User: The target is urease from Sphingomonadales.

Target sequence: MIVTALTLLFAAQAAALGEDYPPCDQEKADQGIQSAMNICAYNDYRKADADLNATWKKAAANAKAIDADADTSQFAELLASQRAWLAYRDAQCELETNRYLGGSIMPLVRANCLESMTEKRTAELNKYLEFPN

Starting minibinder: QERERWRRMALAMLRDRMKDNGFDDEDIEEAIRILRRRIRNAPNKYEVFRAAYMVLFEYIKQRRKRRRKRRSRRR

Here is the predicted structure of the unmutated complex.
């Protein structure tokens, strides 16, 4: 209960407070400094992940409400879909990243892939939320 | 705004990585021109950076191919 609230707060504050992961130095990233680009890209993925998590909570609550009203299995189906998507995302981004073996850009490739796929999933969950039953 | 930031970052990254890999200014400026064309209508951040990764590795692969060919012919 407290851990969940602190985790969400930490995710938002991590970008501002510089928790365990280094803060994004956008000025250096804008100059093309690879380490700064890698760090800023991972922070962008963390923001996309936090947005997905918030949208997931809404979609899960919506599916549970549908199930309670209509005695259906919407939440179970949604959860199975989310778990399959998560596995797919991680595998796909690993596949793409490994094309650049040993290069300093590998963290950047991975983070951009994760962010992109996570943003697309958030859009899919928002579309799910647009069709209430 | 965000799109222009991503473009600037990708172009700067390509320049720096090509310098680190020992490419001369002529090659770097040609690669920059190629990347500018490829990202002109890129639909998102991911495609902007992917184009930069691809240009970088196209140049690296082509130079390695030329170096191996020259060495095998001479020695």
């Amino acid at each position: 209960m407290i851990v969940t609230a602190l985790t969400l707060l930490f995710a938002a504050q991590a970008a501002a407070l510089g928790e365990d992961y280094p803060p994004c130095d956008q000025e250096k990233a804008d100059q093309g400094i690879q380490s700064a680009m890698n760090i800023c890209a991972y922070n962008d993925y963390r923001k996309a992940d936090a947005d997905l998590n918030a949208t997931w909570k809404k979609a899960a609550a919506n599916a549970k409400a549908i199930d309670a009203d209509a005695d259906t299995s919407q939440f179970a189906e949604l959860l199975a879909s989310q778990r399959a998507w998560l596995a797919y995302r991680d595998a796909q981004c690993e596949l793409e990243t490994n094309r650049y073996l040993g290069g300093s850009i590998m963290p950047l490739v991975r983070a951009n892939c994760l962010e992109s796929m996570t943003e697309k999933r958030t859009a899919e969950l928002n579309k799910y939320l647009e069709f209430p039953n | 705004q965000e799109r222009e930031r991503w473009r600037r970052m990708a172009l700067a990254m390509l320049r720096d990585r090509m310098k680190d890999n020992g490419f001369d200014d002529e090659d770097i400026e040609e690669a920059i021109r190629i990347l500018r064309r490829r990202i002109r209508n890129a639909p998102n951040k991911y495609e902007v950076f992917r184009a930069a990764y691809m240009v970088l590795f196209e140049y690296i692969k082509q130079r390695r191919k030329r170096r191996r060919k020259r060495r095998s012919r001479r020695r």

All structures and outcomes here are computational predictions of the binding interface, not measurements.

What does Met9Ala, in the binder's first helix, do?

Advisor: The modelled interaction gets much weaker. Met9 rests against the target's Ala29, Asp30 and Met37, and with alanine there the binder has no reliable placement. A lone methyl group probably cannot reach the surface that methionine covers.

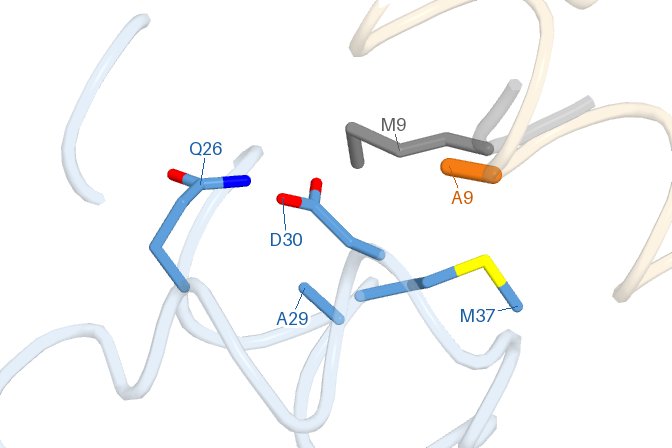
Met9Ala, with the old side chain in gray, the new one in orange, and target residues Gln26, Ala29, Asp30 and Met37 in blue. In every panel, a dashed line is a polar contact in that particular model; the text goes by what most predictions agree on, which may be fewer bonds.

User: What about Tyr46Phe, in the third helix?

Advisor: This change is predicted to impair binding. Tyr46 lies against the target's Glu96, Asn112, Cys113 and Ser116 and hydrogen-bonds to Glu96. Phenylalanine keeps the ring but lacks the hydroxyl. The variant's position is uncertain, though a wholly nonpolar ring may be a poor match for this rather polar patch.

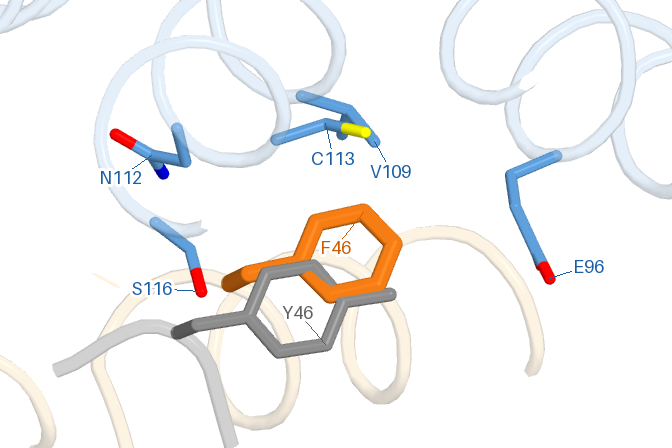
Tyr46Phe beside target residues Glu96, Val109, Asn112, Cys113 and Ser116.

User: And Phe49Leu, a turn further along?

Advisor: It is computed to be strongly unfavorable. Phe49 touches the target's Met37, and the leucine variant yields no dependable complex. In the starting design, the smaller, branched side chain may leave that hydrophobic contact unfilled.

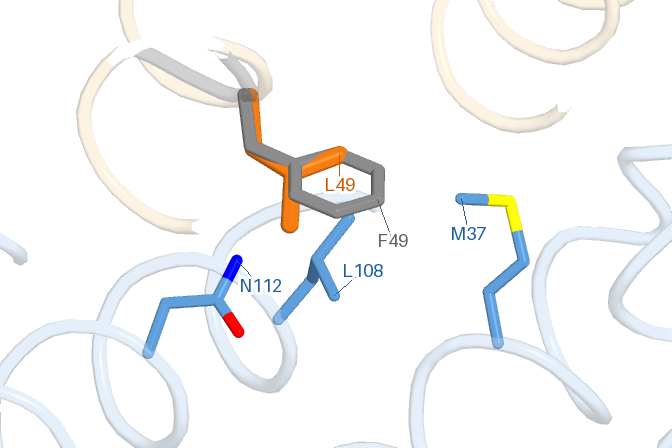
Phe49Leu laid onto the earlier design's pose, with target residues Met37, Leu108 and Asn112.

User: How does Met9Tyr fare?

Advisor: Predicted binding is greatly impaired. Where methionine fits against the target's Ala29, Asp30 and Met37, tyrosine's contacts cannot be assigned with confidence. Since both a smaller and a bulkier residue do badly, the site seems to suit a slender, flexible chain.

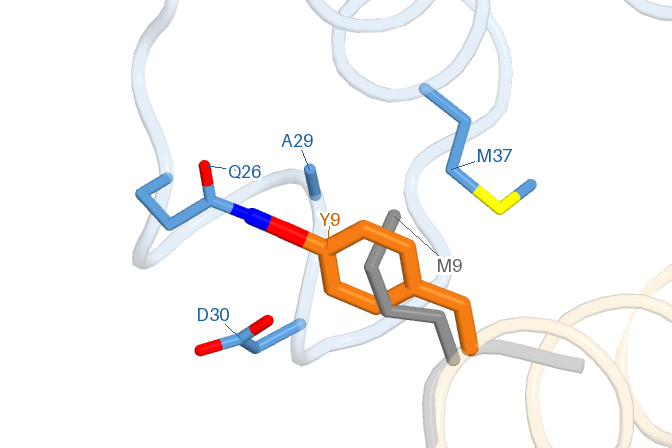
Met9Tyr near target residues Gln26, Ala29, Asp30 and Met37.

User: What happens with Met13Glu, in the first helix?

Advisor: The modelled interaction becomes far weaker. Met13 also leans on the target's Met37, and no clear binding arrangement emerges with glutamate. A likely reason is the cost of taking a charged group out of water to face a nonpolar side chain.

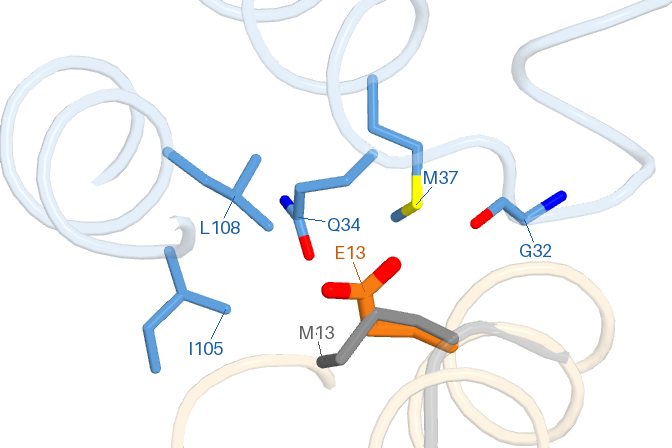
Met13Glu overlaid on the earlier design's pose, with target residues Gly32, Gln34, Met37, Ile105 and Leu108.

User: What does Tyr53Lys do in the third helix?

Advisor: It is predicted to impair binding severely. Tyr53 nestles among the target's Tyr100, Ile105, Leu108 and Val109 and hydrogen-bonds to Asn112. The lysine variant cannot be placed reliably. A thin, charged chain presumably replaces neither the ring's broad hydrophobic face nor its well-positioned hydroxyl.

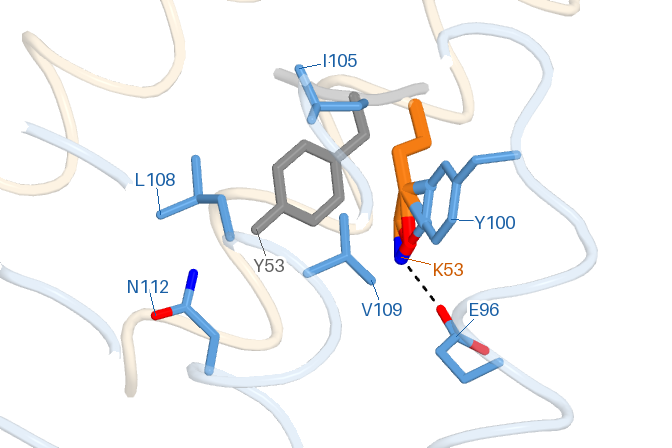
Tyr53Lys among target residues Glu96, Tyr100, Ile105, Leu108, Val109 and Asn112.

User: How about Met13Phe?

Advisor: This is computed to be highly unfavorable. The pose becomes uncertain, so it is unclear whether anything replaces methionine's contact with the target's Met37. Hydrophobicity alone appears insufficient at position 13, where a rigid ring may fit less easily than a chain that can bend.

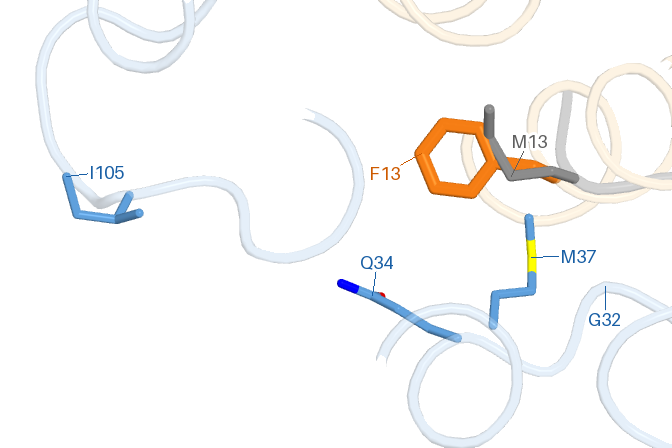
Met13Phe beside target residues Gly32, Gln34, Met37 and Ile105.

User: What if Arg8Leu and Phe57Gln are made together?

Advisor: The modelled interaction weakens greatly. Arg8, in the first helix, only grazes the target's Asp30, while Phe57, in the third, just brushes its Tyr100. Such light contacts do not explain so large an effect, and the variant has no trustworthy pose. Losing the charge, the ring or both could be responsible.

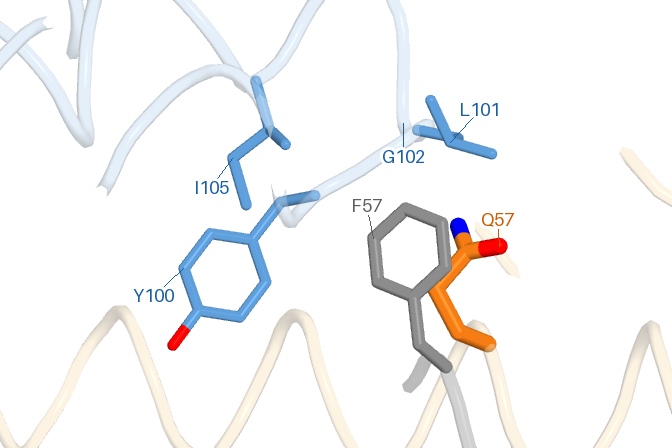
Phe57Gln with target residues Tyr100, Leu101, Gly102 and Ile105.

User: What comes of Ala12Asn, in the first helix?

Advisor: It is predicted to improve binding over the starting design, and this variant becomes the best design so far. Alanine scarcely reaches the target's Asp30, Gln31 and Gly32. Asparagine hydrogen-bonds to the backbone of Asp30 and rests against Gln31, so its short amide seems to turn a near miss into a useful polar contact.

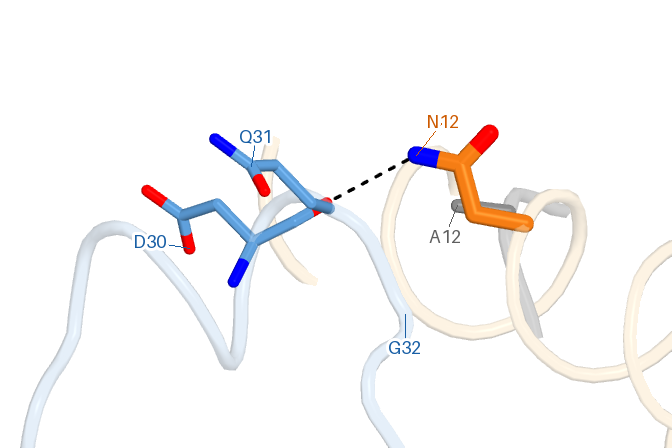
Ala12Asn next to target residues Asp30, Gln31 and Gly32.

User: With Asn12 carried forward, what does Phe57Arg do?

Advisor: It makes the modelled interaction much weaker. In the best design so far, Phe57 sits against the target's Tyr100, whereas the arginine variant has no well-defined placement. This suggests that an uncharged ring is a better partner for Tyr100 than a long, charged chain.

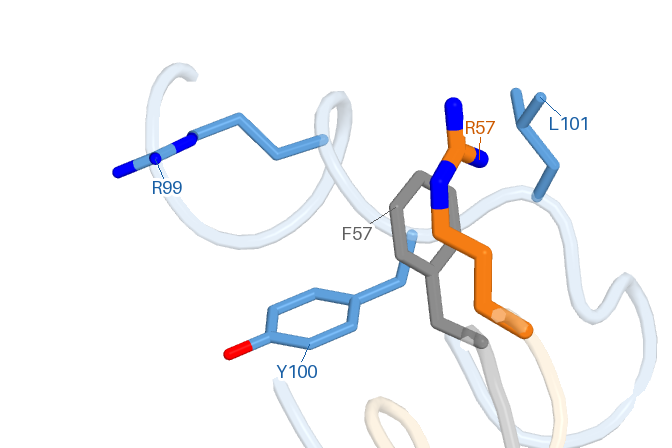
Phe57Arg near target residues Arg99, Tyr100 and Leu101.

User: And Met9Phe?

Advisor: The change is computed to be very unfavorable. Methionine's contacts with the target's Ala29, Asp30 and Met37 again give way to an uncertain pose. With alanine, tyrosine and phenylalanine all faring poorly, position 9 probably needs both reach and flexibility.

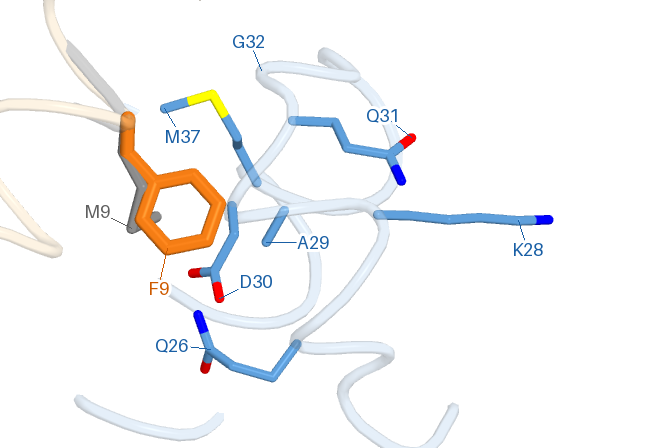
Met9Phe laid onto the earlier design's pose, with target residues including Gln26, Ala29, Asp30 and Met37.

User: What about Arg17Gln, in the first helix, together with Phe49Leu?

Advisor: The modelled interaction gets stronger, and both changes join Asn12 in the best design so far. Arg17 hydrogen-bonds to the target's Gln34 and lies against Gln34 and Ile105. Glutamine gives up that packing but hydrogen-bonds to both Gln34 and Ser104, a role suited to an amide that can donate and accept. At position 49, phenylalanine's contact with the target's Met37 is replaced by leucine's with Asn112.

Other binder residues adjust too. Met13 gains contacts with the target's Gln34 and Leu108, Tyr53 loses its contact with Leu108, and the Tyr46 backbone forms a hydrogen bond to the target's Asn112. Neither change can be credited alone. Because Phe49Leu is computed to be strongly unfavorable in the starting design, its effect seems to depend on the surrounding residues.

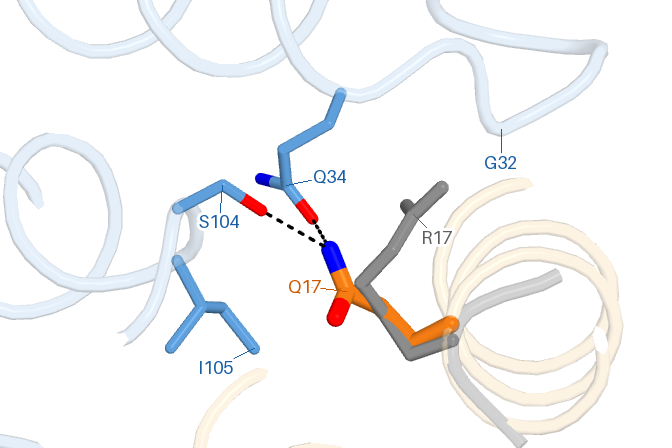
Arg17Gln with target residues Gly32, Gln34, Ser104 and Ile105.

User: How do Asn12Gln and Phe57Tyr do as a pair?

Advisor: Together they are predicted to impair binding greatly. Beforehand, Asn12 bonds to the backbone of the target's Asp30 and touches Gln31, and Phe57 meets the target's Tyr100. Afterward, the arrangement is too uncertain to read. Glutamine's extra carbon might push its amide out of position, but this variant cannot separate the two changes.

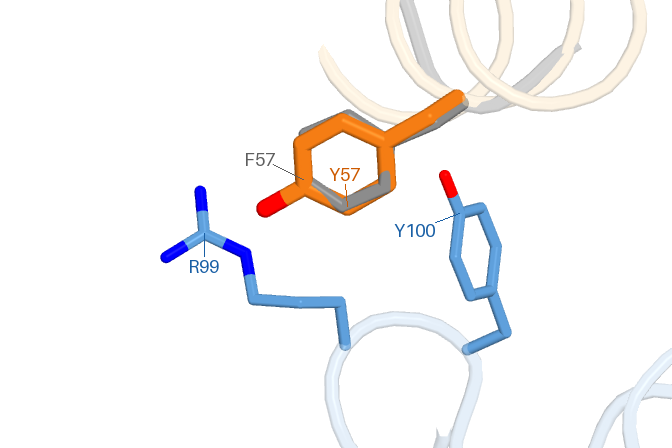
Phe57Tyr overlaid on the earlier design's pose, with target residues Arg99 and Tyr100.

User: What is the effect of Asp16Asn, in the first helix?

Advisor: It is computed to be favorable, so Asn16 is added to the best design so far. Aspartate only skims the target's Gln31, Gly32 and Ile33, while asparagine hydrogen-bonds to the backbone of Gln31 and Gly32, where a helix runs into a loop. The two side chains are similar in size, but the amide can donate hydrogen bonds to backbone carbonyls, which plausibly explains the gain.

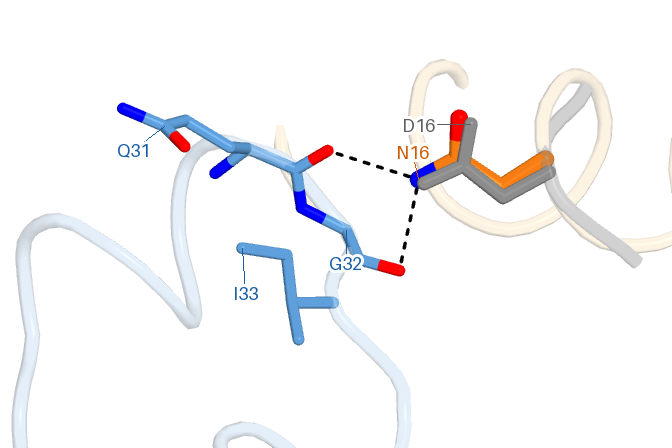
Asp16Asn beside target residues Gln31, Gly32 and Ile33.

User: What does Phe57Tyr do by itself?

Advisor: The modelled interaction stays about the same, and Phe57 is retained. Phenylalanine now contacts the target's Tyr100 and Ile105, while tyrosine contacts only Tyr100. Keeping a similar ring against Tyr100 appears to be enough. This points to Asn12Gln as the likelier problem in the earlier pair, although that variant also lacks Asn16.

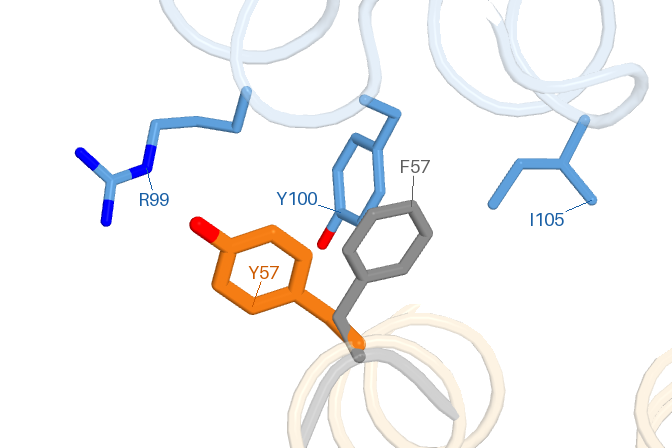
Phe57Tyr near target residues Arg99, Tyr100 and Ile105.

User: And Tyr46His combined with Arg73Pro?

Advisor: Predicted binding is essentially unchanged, and neither change is kept. His46 preserves the backbone hydrogen bond to the target's Asn112 and the packing against Asn112 and Ser116, but loses tyrosine's contacts with Glu96 and Cys113. Position 73, near the end of the binder's third helix, makes no lasting target contact with either residue. The hydrogen bond to Glu96 therefore looks dispensable here, and histidine's polar ring may suit the patch better than phenylalanine's does.

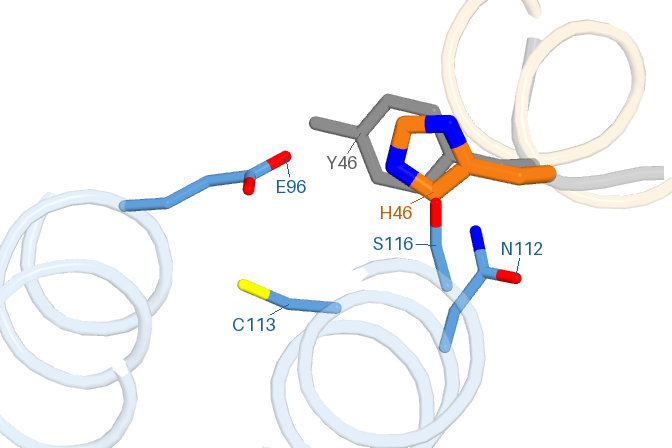
Tyr46His with target residues Glu96, Asn112, Cys113 and Ser116.

User: What about Tyr46Trp with Phe57Trp?

Advisor: The modelled interaction gets weaker, so both are left behind. Trp46 touches the target's Glu96, Asn112 and Ser116, but the Cys113 contact and the hydrogen bonds to Glu96 and Asn112 disappear. Trp57 stays against the target's Tyr100 and bonds to the backbone of Arg99, while losing Ile105. The larger rings may fit less well, though the loss cannot be pinned on either one.

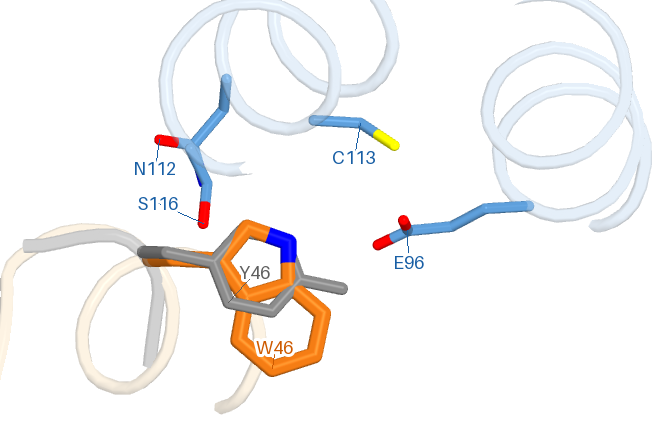
Tyr46Trp beside target residues Glu96, Asn112, Cys113 and Ser116.

User: How does Gln1Thr fare?

Advisor: It is computed to be roughly neutral and is not carried forward. This residue sits in a loop at the very start of the binder, where neither glutamine nor threonine engages the target consistently.

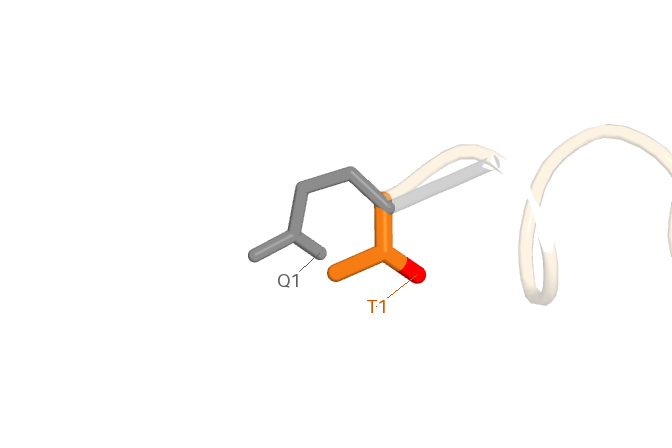
Gln1Thr, with no target residue close enough to be drawn.

User: And Asp24Pro?

Advisor: Predicted binding hardly moves, and Asp24 stays. Position 24 lies in a binder loop and has no persistent target contact before or after. Proline removes a charge and restricts the backbone, apparently without disturbing the interface.

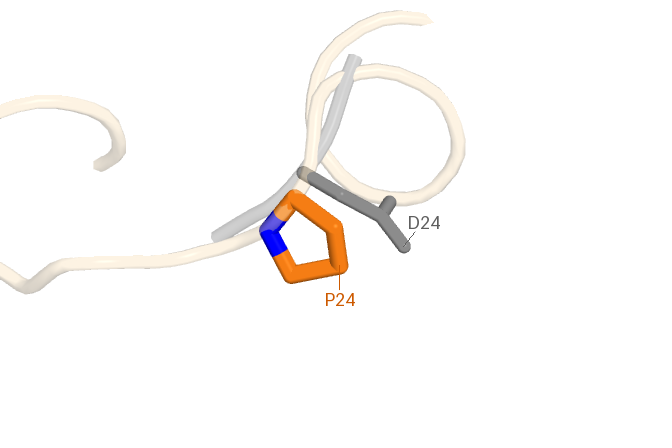
Asp24Pro, with no target residue near enough to appear.

User: Which design is best overall?

Advisor: It is the one carrying Ala12Asn, Asp16Asn, Arg17Gln and Phe49Leu. Its modelled interaction is far stronger than the starting design's, and its interface is predicted with confidence.

Final sequence: QERERWRRMALNMLRNQMKDNGFDDEDIEEAIRILRRRIRNAPNKYEVLRAAYMVLFEYIKQRRKRRRKRRSRRR

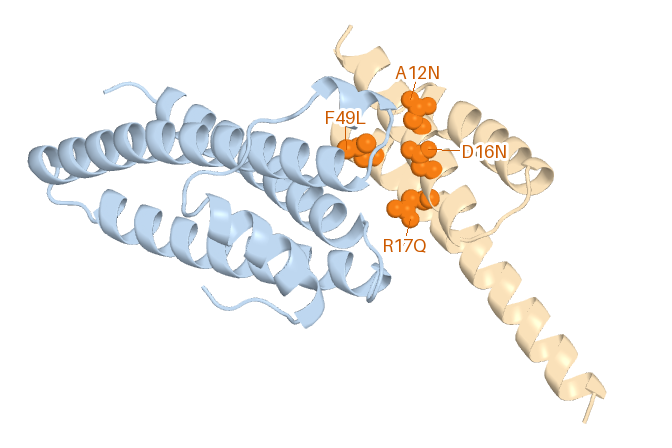
The whole final complex, with the target in pale blue, the binder in pale orange and the side chains that differ from the start as orange spheres.

User: What does this target want from a binder?

Advisor: The predictions favor two helices presenting a hydrophobic center with polar edges. On the first helix, they favor flexible methionines at positions 9 and 13, against the target's Met37. Beside these they favor neutral amides, with Asn12 and Asn16 bonding to the target's backbone from Asp30 to Gly32, and Gln17 reaching its Gln34 and Ser104. Gln17 and Leu49 are supported only as a pair.

On the third helix, they favor tyrosine at 53, against the target's Tyr100, Ile105, Leu108 and Val109. Position 46 suits a ring with some polarity, tyrosine or histidine, and position 57 suits phenylalanine or tyrosine. The final model also has salt bridges from the binder's Arg5 and Arg8 to the target's Asp30, from Lys45 to its Asp44 and Glu115, and from Arg50 to its Glu96, though no variant isolates their value.

The predictions argue against alanine or aromatic rings at 9, glutamate or phenylalanine at 13, phenylalanine at 46, lysine at 53, arginine at 57, paired tryptophans at 46 and 57, and probably the longer glutamine at 12. The changes tried away from the interface bring no computed gain. What the predictions favor most clearly is keeping the central methionines and Tyr53 while placing short amides within reach of the target's backbone.